# Design review: a minibinder for a YdcF family protein

The target is a YdcF family protein from Cyanobacteriota.

Target sequence: MGQAPAPRSRCRRRPRPSLPAVSPRSPDPAASPPGRGSRSRRRPPRPARTRWRWLPLAFACGGLLWLSRGWWLPEPPPPQMILVLGGDADREREAARLAREDGLPVVVSGGTNPEYARWLFEQREGVPPSRLRLDYRATDTLTNFTSLADDLRRARIRHALLVTSSDHMQRAMLVGRIVAGSRGIHLTPVAVPCGDRCEPEGRRLVWGDGLRALIWVVSGRDVRHWAEEHLSPWLHRFGLE

Starting binder sequence: MKVDVTIDLDEADSPDKINLLKEAEDEDGNPVKVLVRAKRNDDGQFVLDAWDEDGERFKQRRFDRSEDQEVRLRLELED

Predicted structure:
């Protein structure tokens, strides 16, 4: 049964009668076909430029998918902690109530007063000290997340409740989804009503902090903080909000 | 309830923001702890918010930066 494999390489097309001496009898200059010889359009069309033009789109799509992976990946686990963005006692009171009801640990970033927070969480609401962390390193919305993101990742937090006032929630969620999302942390907003004390935020502030967050994720640097270290302070009023 | 609070501007966290836990007395002499937050607005005035231990808010107050180190305010609970 020795069936020889079909020779494909072969092509032996054979040998013709390459009577070339016959057909090329035509080195005749007048017989040189000016148009026909140039008809071999064999340029191998290596469309490297076509492949190259898709690279920026692929990078943008990959980056967007990776940054948004918390939205389309499987459901996150139940909330594992409460993250409070400070600056208002009402936010801390709501977080303390949630911590008592849900039994979740709490991190207060940029809170109002450490003595008040310990009284509120520990004595009034009965949250044990082992479930309360007060962190005052943050100076703005971005640093609320960048100061804690790696700590939370190291503690294997995948889902946190984000407590802040309703007028700040849009900026906090934008920045938090970028920074905490880059560390695999999903945020669920818990808005605290601000009533007649709401201070609406301009789109420039929201988008500016979003850009700062993206730059931080890519480079590890906060543009405003870097500029404060390397430029005159009076150049830095911009973006301090 | 009404409470008199004295804010020492040297206790401020920064020139534009004050976060203090003050001990004061109400009209009957009962001790009350009041969390005070004052923040400078765009017009240069301080806007003060305050809460008692039970989370009840006091009516918002405004004051200008004075040359004195202390600002005395009477706070009244919000209706």
């Amino acid at each position: 049964m020795g069936q020889a494999p079909a020779p494909r390489s072969r092509c032996r097309r054979r040998p013709r009668p390459s009577l070339p001496a016959v057909s090329p009898r035509s080195p005749d200059p007048a017989a040189s076909p000016p148009g026909r010889g140039s008809r071999s359009r064999r340029r191998p069309p290596r469309p490297a430029r076509t492949r190259w033009r898709w690279l920026p789109l692929a990078f943008a799509c990959g980056g967007l998918l990776w940054l948004s992976r918390g939205w389309w990946l499987p459901e996150p686990p139940p909330p594992q902690m409460i993250l409070v963005l400070g600056g208002d006692a009402d936010r801390e009171r709501e977080a303390a109530r949630l911590a008592r009801e849900d039994g979740l640990p709490v991190v207060v970033s940029g809170g109002t007063n450490p003595e008040y927070a310990r009284w509120l969480f520990e004595q009034r609401e009965g949250v044990p000290p082992s479930r309360l962390r007060l962190d005052y390193r943050a100076t703005d919305t971005l640093t609320n997340f960048t100061s804690l993101a790696d700590d939370l990742r190291r503690a294997r937090i995948r889902h946190a409740l984000l407590v802040t006032s309703s007028d700040h929630m849009q900026r906090a969620m934008l920045v938090g989804r970028i920074v905490a999302g880059s560390r695999g942390i999903h945020l669920t907003p818990v808005a605290v009503p601000c009533g007649d004390r709401c201070e609406p935020e301009g789109r420039r502030l929201v988008w500016g902090d979003g850009l700062r967050a993206l730059i931080w994720v890519v480079s590890g640097r906060d543009v405003r903080h870097w500029a404060e270290e390397h430029l005159s302070p009076w150049l830095h009023r911009f973006g301090l909000e | 309830m009404k409470v008199d609070v004295t804010i020492d501007l040297d206790e401020a966290d920064s020139p534009d923001k004050i976060n203090l836990l003050k001990e004061a007395e109400d009209e009957d002499g009962n001790p009350v702890k009041v969390l005070v937050r004052a923040k400078r607005n765009d017009d240069g005035q301080f806007v003060l918010d305050a809460w008692d231990e039970d989370g009840e808010r006091f009516k918002q107050r405004r004051f200008d930066r004075s040359e004195d180190q202390e600002v005395r305010l009477r706070l009244e609970l919000e209706d």

Every structure and binding outcome here is a computed prediction, and none has been measured experimentally.

## 1. Trp51 to Phe

Binder Trp51, on strand 4, becomes Phe. It has no dependable contacts, since the starting design cannot be placed on the target with confidence. For the Phe51 variant, predicted binding deteriorates. Its placement is also uncertain, so contacts cannot explain the decline. The starting design remains the parent, the best so far on which each new mutation is made.

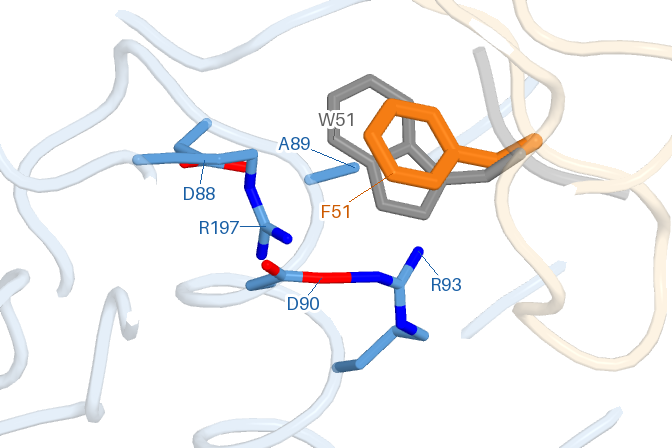
Trp51 to Phe near target Asp88, Ala89, Asp90, Arg93 and Arg197, with the old side chain gray, the new one orange and target residues blue. Each close-up shows one of several predicted models, with close polar atoms joined by dashes; only those that persist from model to model count as bonds in the text.

## 2. Glu53 to Met

Binder Glu53, a loop residue with no reliable contacts in the parent, becomes Met. The Met53 variant shows better predicted binding. The binder now takes a defined position, with Met53 against target Tyr116 and Trp119. A flexible, nonpolar side chain probably suits these aromatic helix residues better than a carboxylate, which is costly to remove from water. This design becomes the parent.

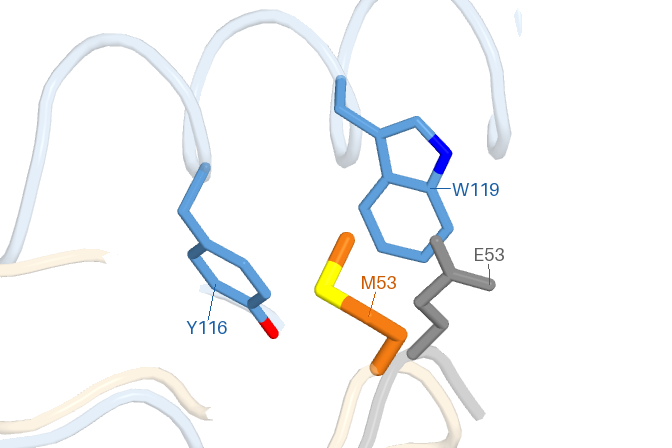
Glu53 to Met beside target Tyr116 and Trp119.

## 3. Arg57 to Gln

Binder Arg57 becomes Gln. From its loop, the arginine forms salt bridges with target Asp88 and Asp90 and lies against target Arg197, despite their like charges. As a result of the mutation, predicted affinity decreases. Gln57 still touches Arg197 but loses the salt bridges. Easing the repulsion apparently does not make up for what this amide gives away beside the aspartates. The parent keeps Arg57.

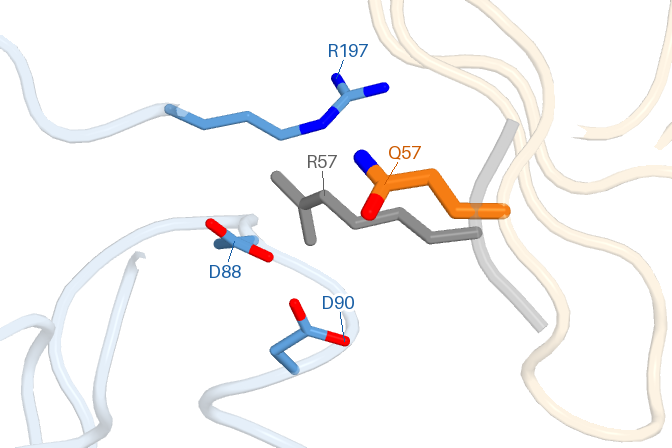
Arg57 to Gln with target Asp88, Asp90 and Arg197.

## 4. Asp49 to Trp

Binder Asp49, on strand 4, forms a salt bridge with target Arg197 and is changed to Trp. Here the mutation lowers predicted binding. Trp49 finds no lasting contact, and hydrogen bonds disappear elsewhere, from binder Arg37 to the backbone of target Gly87 and from binder Trp51 to target Asp90. The bulky ring probably disturbs its neighbors as well as removing a charge pair. Asp49 stays.

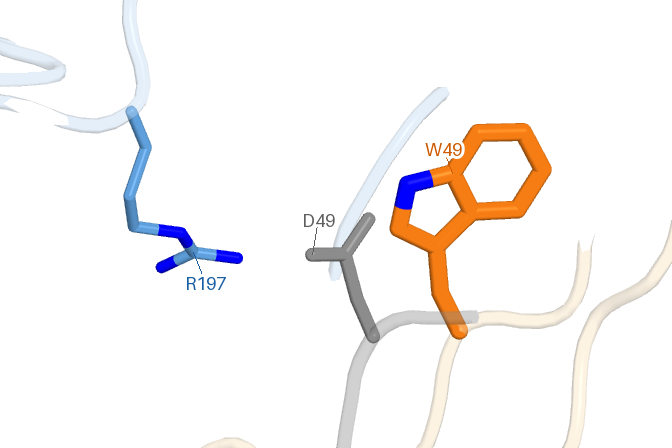
Asp49 to Trp beside target Arg197.

## 5. Phe58 to Glu

Binder Phe58, in a loop, hydrogen bonds through its backbone to target Arg197 and is changed to Glu. The predicted binding outlook is negative. The model can no longer settle on a placement for the binder. Glu has the same backbone groups, so the explanation may be that the phenyl ring helps hold the loop in shape. The mutation is dropped.

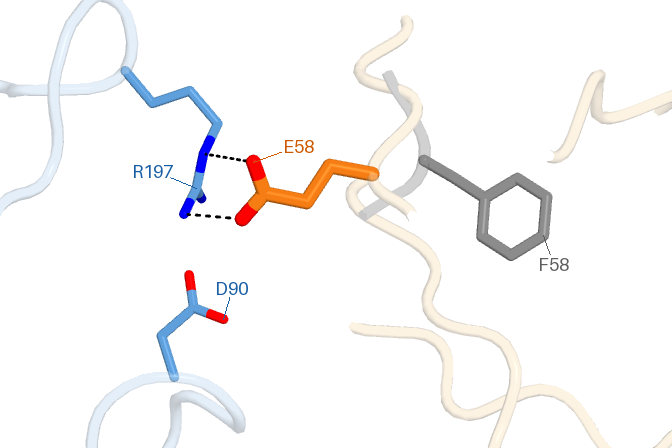
Phe58 to Glu near target Asp90 and Arg197.

## 6. Arg62 to Met

Binder Arg62, on strand 5, makes no consistent contact with the target and is changed to Met. For the Met62 variant, predicted binding persists about unchanged. Methionine does not engage the target either, which suggests that this position lies outside the working interface. The parent is retained.

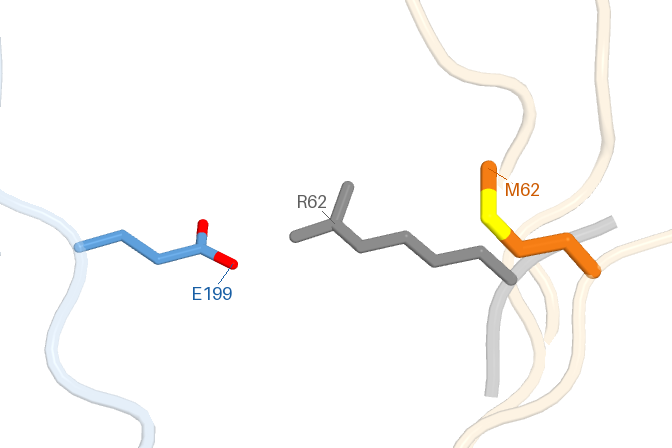
Arg62 to Met, shown with target Glu199.

## 7. Asn19 to His

Binder Asn19, on strand 2, becomes His. The asparagine rests against target Thr112 and hydrogen bonds to its backbone. The His19 variant shows essentially unchanged predicted binding. Histidine touches target Gly87 and Thr112, and a bond from its own backbone to target Asn113 replaces the original hydrogen bond. Meanwhile binder Leu35 loses touch with Asn113, and binder Arg37 no longer packs against Gly87. Gains and losses appear to cancel, and Asn19 stays.

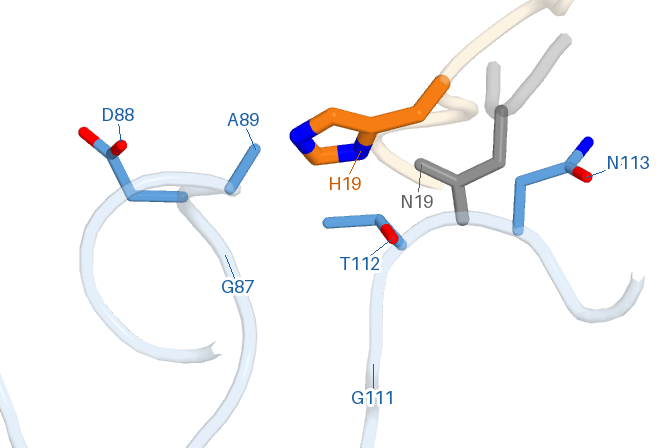
Asn19 to His among target Gly87, Asp88, Ala89, Gly111, Thr112 and Asn113.

## 8. Trp51 to Phe

Binder Trp51 again becomes Phe, this time in the parent carrying Met53. Here the indole lies against target Asp88 and Ala89 and hydrogen bonds to target Asp90. As a result of the mutation, predicted affinity decreases. The binder's placement becomes uncertain. Phe is aromatic but has no side-chain hydrogen bond donor, which probably matters beside these aspartates. Trp51 is kept.

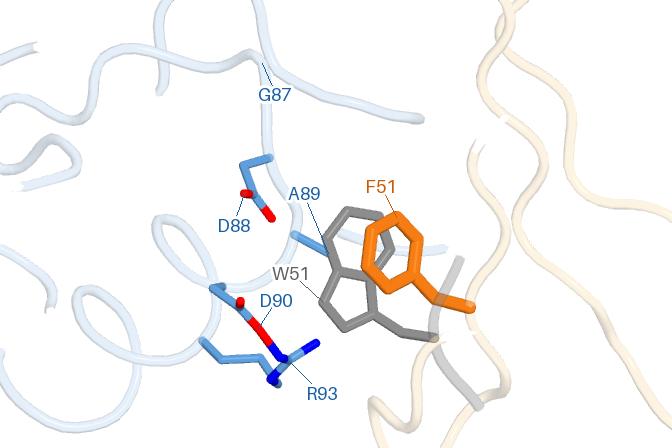
Trp51 to Phe with target Gly87, Asp88, Ala89, Asp90 and Arg93.

## 9. Met53 to Phe

Binder Met53, which sits against target Tyr116 and Trp119, becomes Phe. Here the mutation keeps predicted binding about steady. The ring retains both partners and reaches target Glu115. Elsewhere, binder Leu21 takes over from binder Leu35 in touching target Asn113, and binder Arg37 comes close to the like charge of target Arg91. The aromatic patch seems to accept either hydrophobic side chain. The parent keeps Met53.

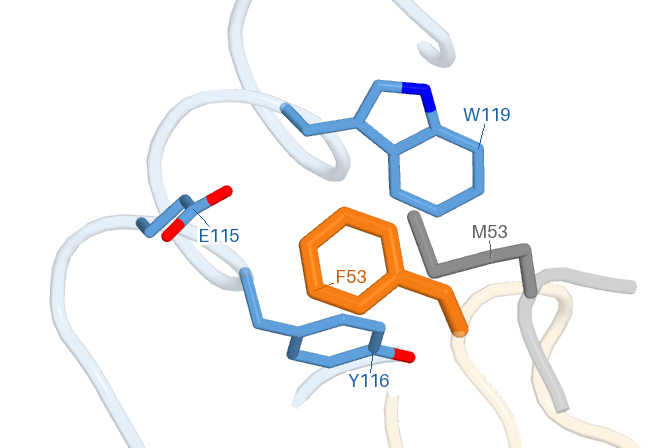
Met53 to Phe beside target Glu115, Tyr116 and Trp119.

## 10. Leu21 to Phe

Binder Leu21, on strand 2, touches target Glu115 and is changed to Phe. The predicted binding outlook is positive. Phe21 spreads across target Asn113, Glu115 and Tyr116, and the backbone of binder Asn19 gains a hydrogen bond to Asn113. Binder Leu35 gives up its contact with Asn113, and binder Met53 its contact with Tyr116. The broad ring probably covers this end of the target helix more fully than leucine can. This design becomes the parent, carrying Phe21 and Met53.

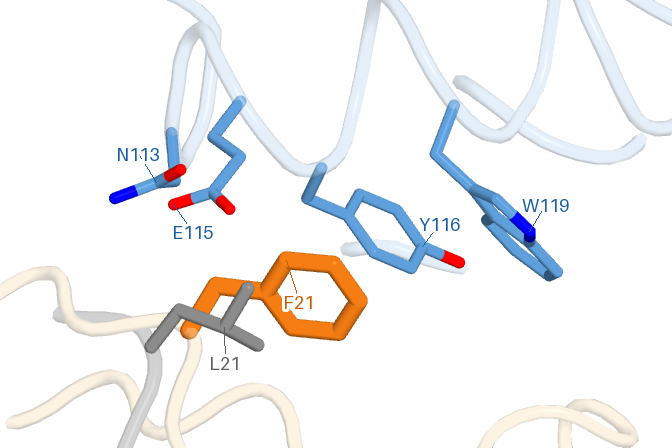
Leu21 to Phe with target Asn113, Glu115, Tyr116 and Trp119.

## 11. Leu35 to Ala

Binder Leu35, on strand 3, nestles among target Ala89, Thr112 and Tyr116 and is changed to Ala. For the Ala35 variant, predicted binding deteriorates sharply. No reliable binding arrangement remains. Leucine bridges separate segments of the target, and trimming it to a methyl group probably leaves a cavity in the middle of the interface. Leu35 stays.

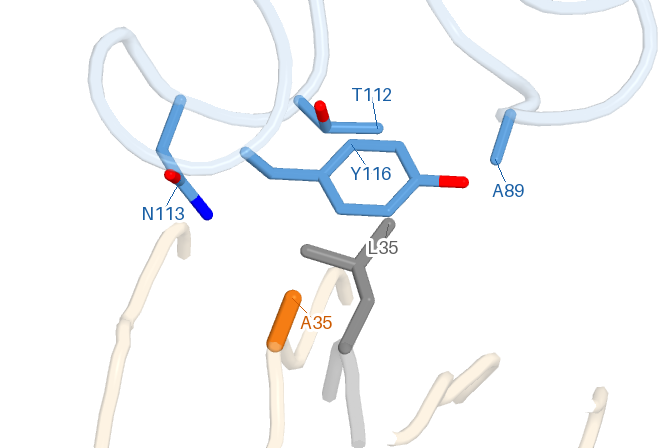
Leu35 to Ala among target Ala89, Thr112, Asn113 and Tyr116.

## 12. Asp54 to Gln

Binder Asp54, in the loop next to Met53, hydrogen bonds through its backbone to target Arg93 and is changed to Gln. The Gln54 variant shows poorer predicted binding. The bond to Arg93 is gone, and glutamine only grazes target Arg124. Aspartate may support the local turn, or its charge may suit the nearby arginines even without a salt bridge. The mutation is dropped.

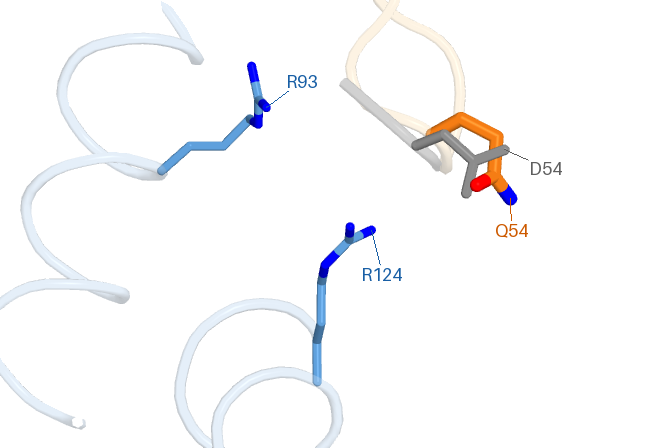
Asp54 to Gln near target Arg93 and Arg124.

## 13. Asn19 to Asp

Binder Asn19 becomes Asp. In this parent it touches target Thr112, hydrogen bonds to that residue's backbone, and uses its own backbone to bond to target Asn113. With this mutation, predicted affinity holds. Asp19 touches both residues and keeps its backbone bond, while its side-chain bond moves to the backbone of Asn113. Binder Arg37 gains contact with Thr112, and binder Arg57 forms a salt bridge with target Asp88. As with His, the target loop seems to accommodate another polar partner without net benefit. Asn19 stays.

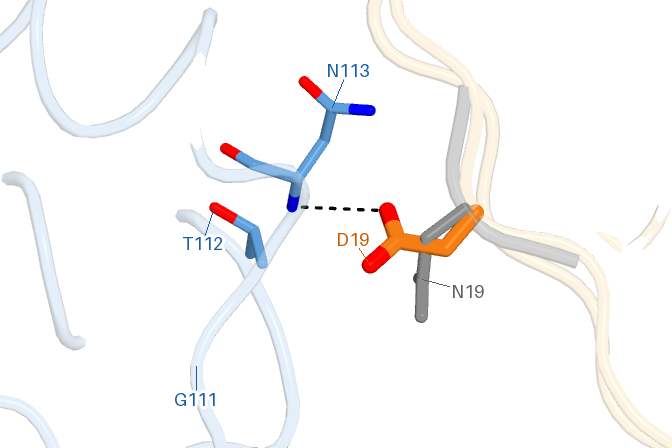
Asn19 to Asp beside target Gly111, Thr112 and Asn113.

## 14. Arg37 to Met

Binder Arg37, on strand 3, lies against target Gly87 and hydrogen bonds to its backbone. It is changed to Met. Here the mutation raises predicted binding. Met37 gives up the hydrogen bond but fits against both Gly87 and target Thr112. A neutral chain probably fills the space between these loops without the cost of partly burying a charge. This design becomes the parent, carrying Phe21, Met37 and Met53.

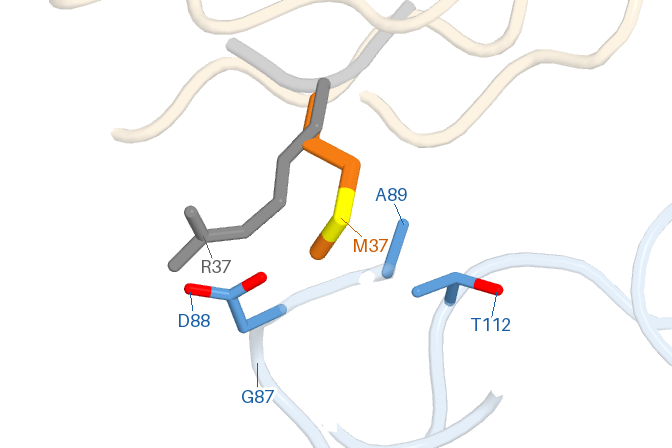
Arg37 to Met among target Gly87, Asp88, Ala89 and Thr112.

## 15. Asp54 to Ile

Binder Asp54, whose backbone still bonds to target Arg93, becomes Ile. The predicted binding outlook is negative. Ile54 preserves that bond, so the contacts do not explain the decline. Together with the Gln result, this suggests that the aspartate side chain itself contributes, through its charge or its effect on loop shape. Asp54 is kept.

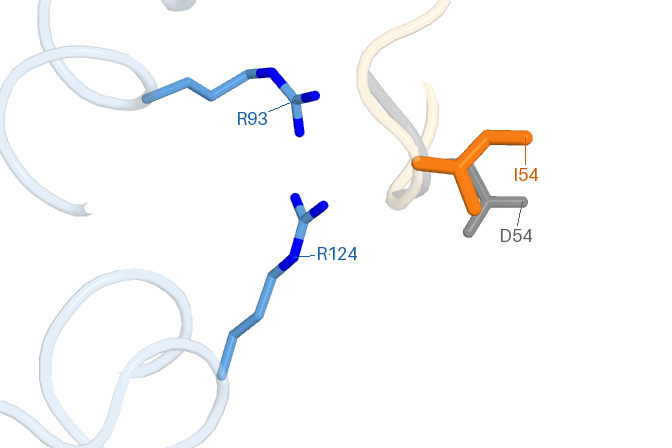
Asp54 to Ile near target Arg93 and Arg124.

## 16. Arg57 to His

Binder Arg57, which now forms a salt bridge with target Asp90 and lies against the like-charged target Arg197, becomes His. For the His57 variant, predicted binding persists about unchanged. Histidine keeps the Arg197 contact and sheds both the salt bridge and the repulsion, so the bridge is evidently dispensable here. The ring may sit against Arg197 better than Gln does, although the two are tested in different parents and their contacts do not distinguish them. Arg57 stays.

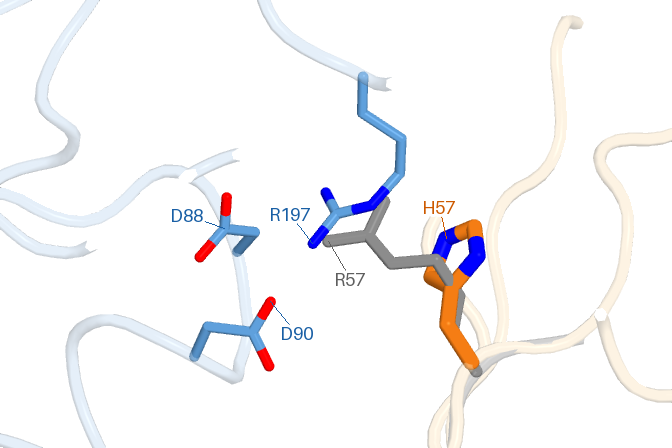
Arg57 to His with target Asp88, Asp90 and Arg197.

## 17. Trp51 to Tyr

Binder Trp51, still resting on target Asp88 and Ala89 and hydrogen bonded to target Asp90, becomes Tyr. The Tyr51 variant shows essentially unchanged predicted binding. Tyrosine touches Ala89 and hydrogen bonds to Asp88 instead, while binder Leu35 loses contact with Ala89. Given the Phe results, this site probably needs a ring that can donate a hydrogen bond to either aspartate. The parent is retained.

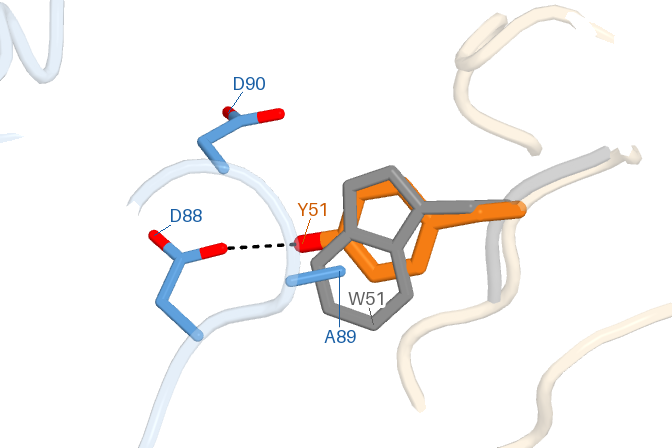
Trp51 to Tyr with target Asp88, Ala89 and Asp90.

## The best design and what the predictions favor

The best design is design 14, which combines Leu21 to Phe, Arg37 to Met and Glu53 to Met. Its predicted binding is far better than that of the starting design, and its interface is modelled with confidence.

Final binder sequence: MKVDVTIDLDEADSPDKINLFKEAEDEDGNPVKVLVMAKRNDDGQFVLDAWDMDGERFKQRRFDRSEDQEVRLRLELED

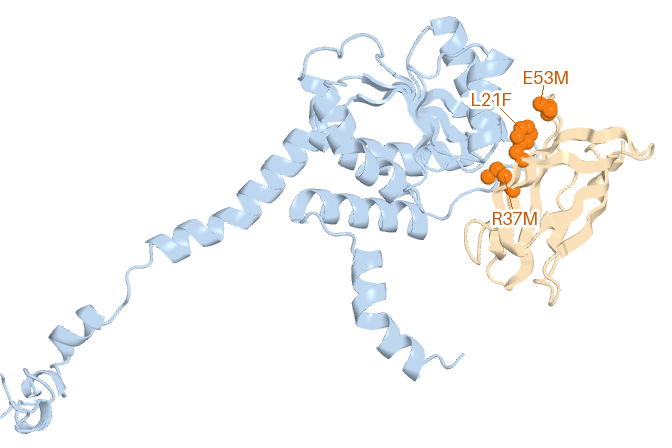
The whole final complex, with the target pale blue, the binder pale orange and the side chains that differ from the start as orange spheres.

The predictions favor a hydrophobic center on the binder's sheet and adjoining loop. Binder Leu35 supplies bulk against target Ala89, Thr112 and Tyr116. Around it, binder Phe21 covers target Asn113, Glu115 and Tyr116, binder Met37 fits against target Gly87 and Thr112, and Met or Phe at binder position 53 meets target Trp119.

The rest of the site favors matched polar groups. Binder position 51 does best with an aromatic donor, Trp or Tyr, for target Asp88 or Asp90. Binder Asp49 pairs with target Arg197, and Asp is the preferred residue at binder position 54, near target Arg93. The final model also shows salt bridges from binder Lys33 to target Glu115 and from binder Glu78 to target Arg197, though neither is tested by mutation. There is latitude at binder position 19 (Asn, His or Asp), at 57 (Arg or His) and at 62 (Arg or Met).

On the binder, the predictions argue most strongly against shrinking Leu35 to Ala. They also disfavor the original charged residues at 37 and 53, a ring without a donor at 51, Trp at 49, Gln or Ile at 54, Gln at 57 and Glu in place of Phe58.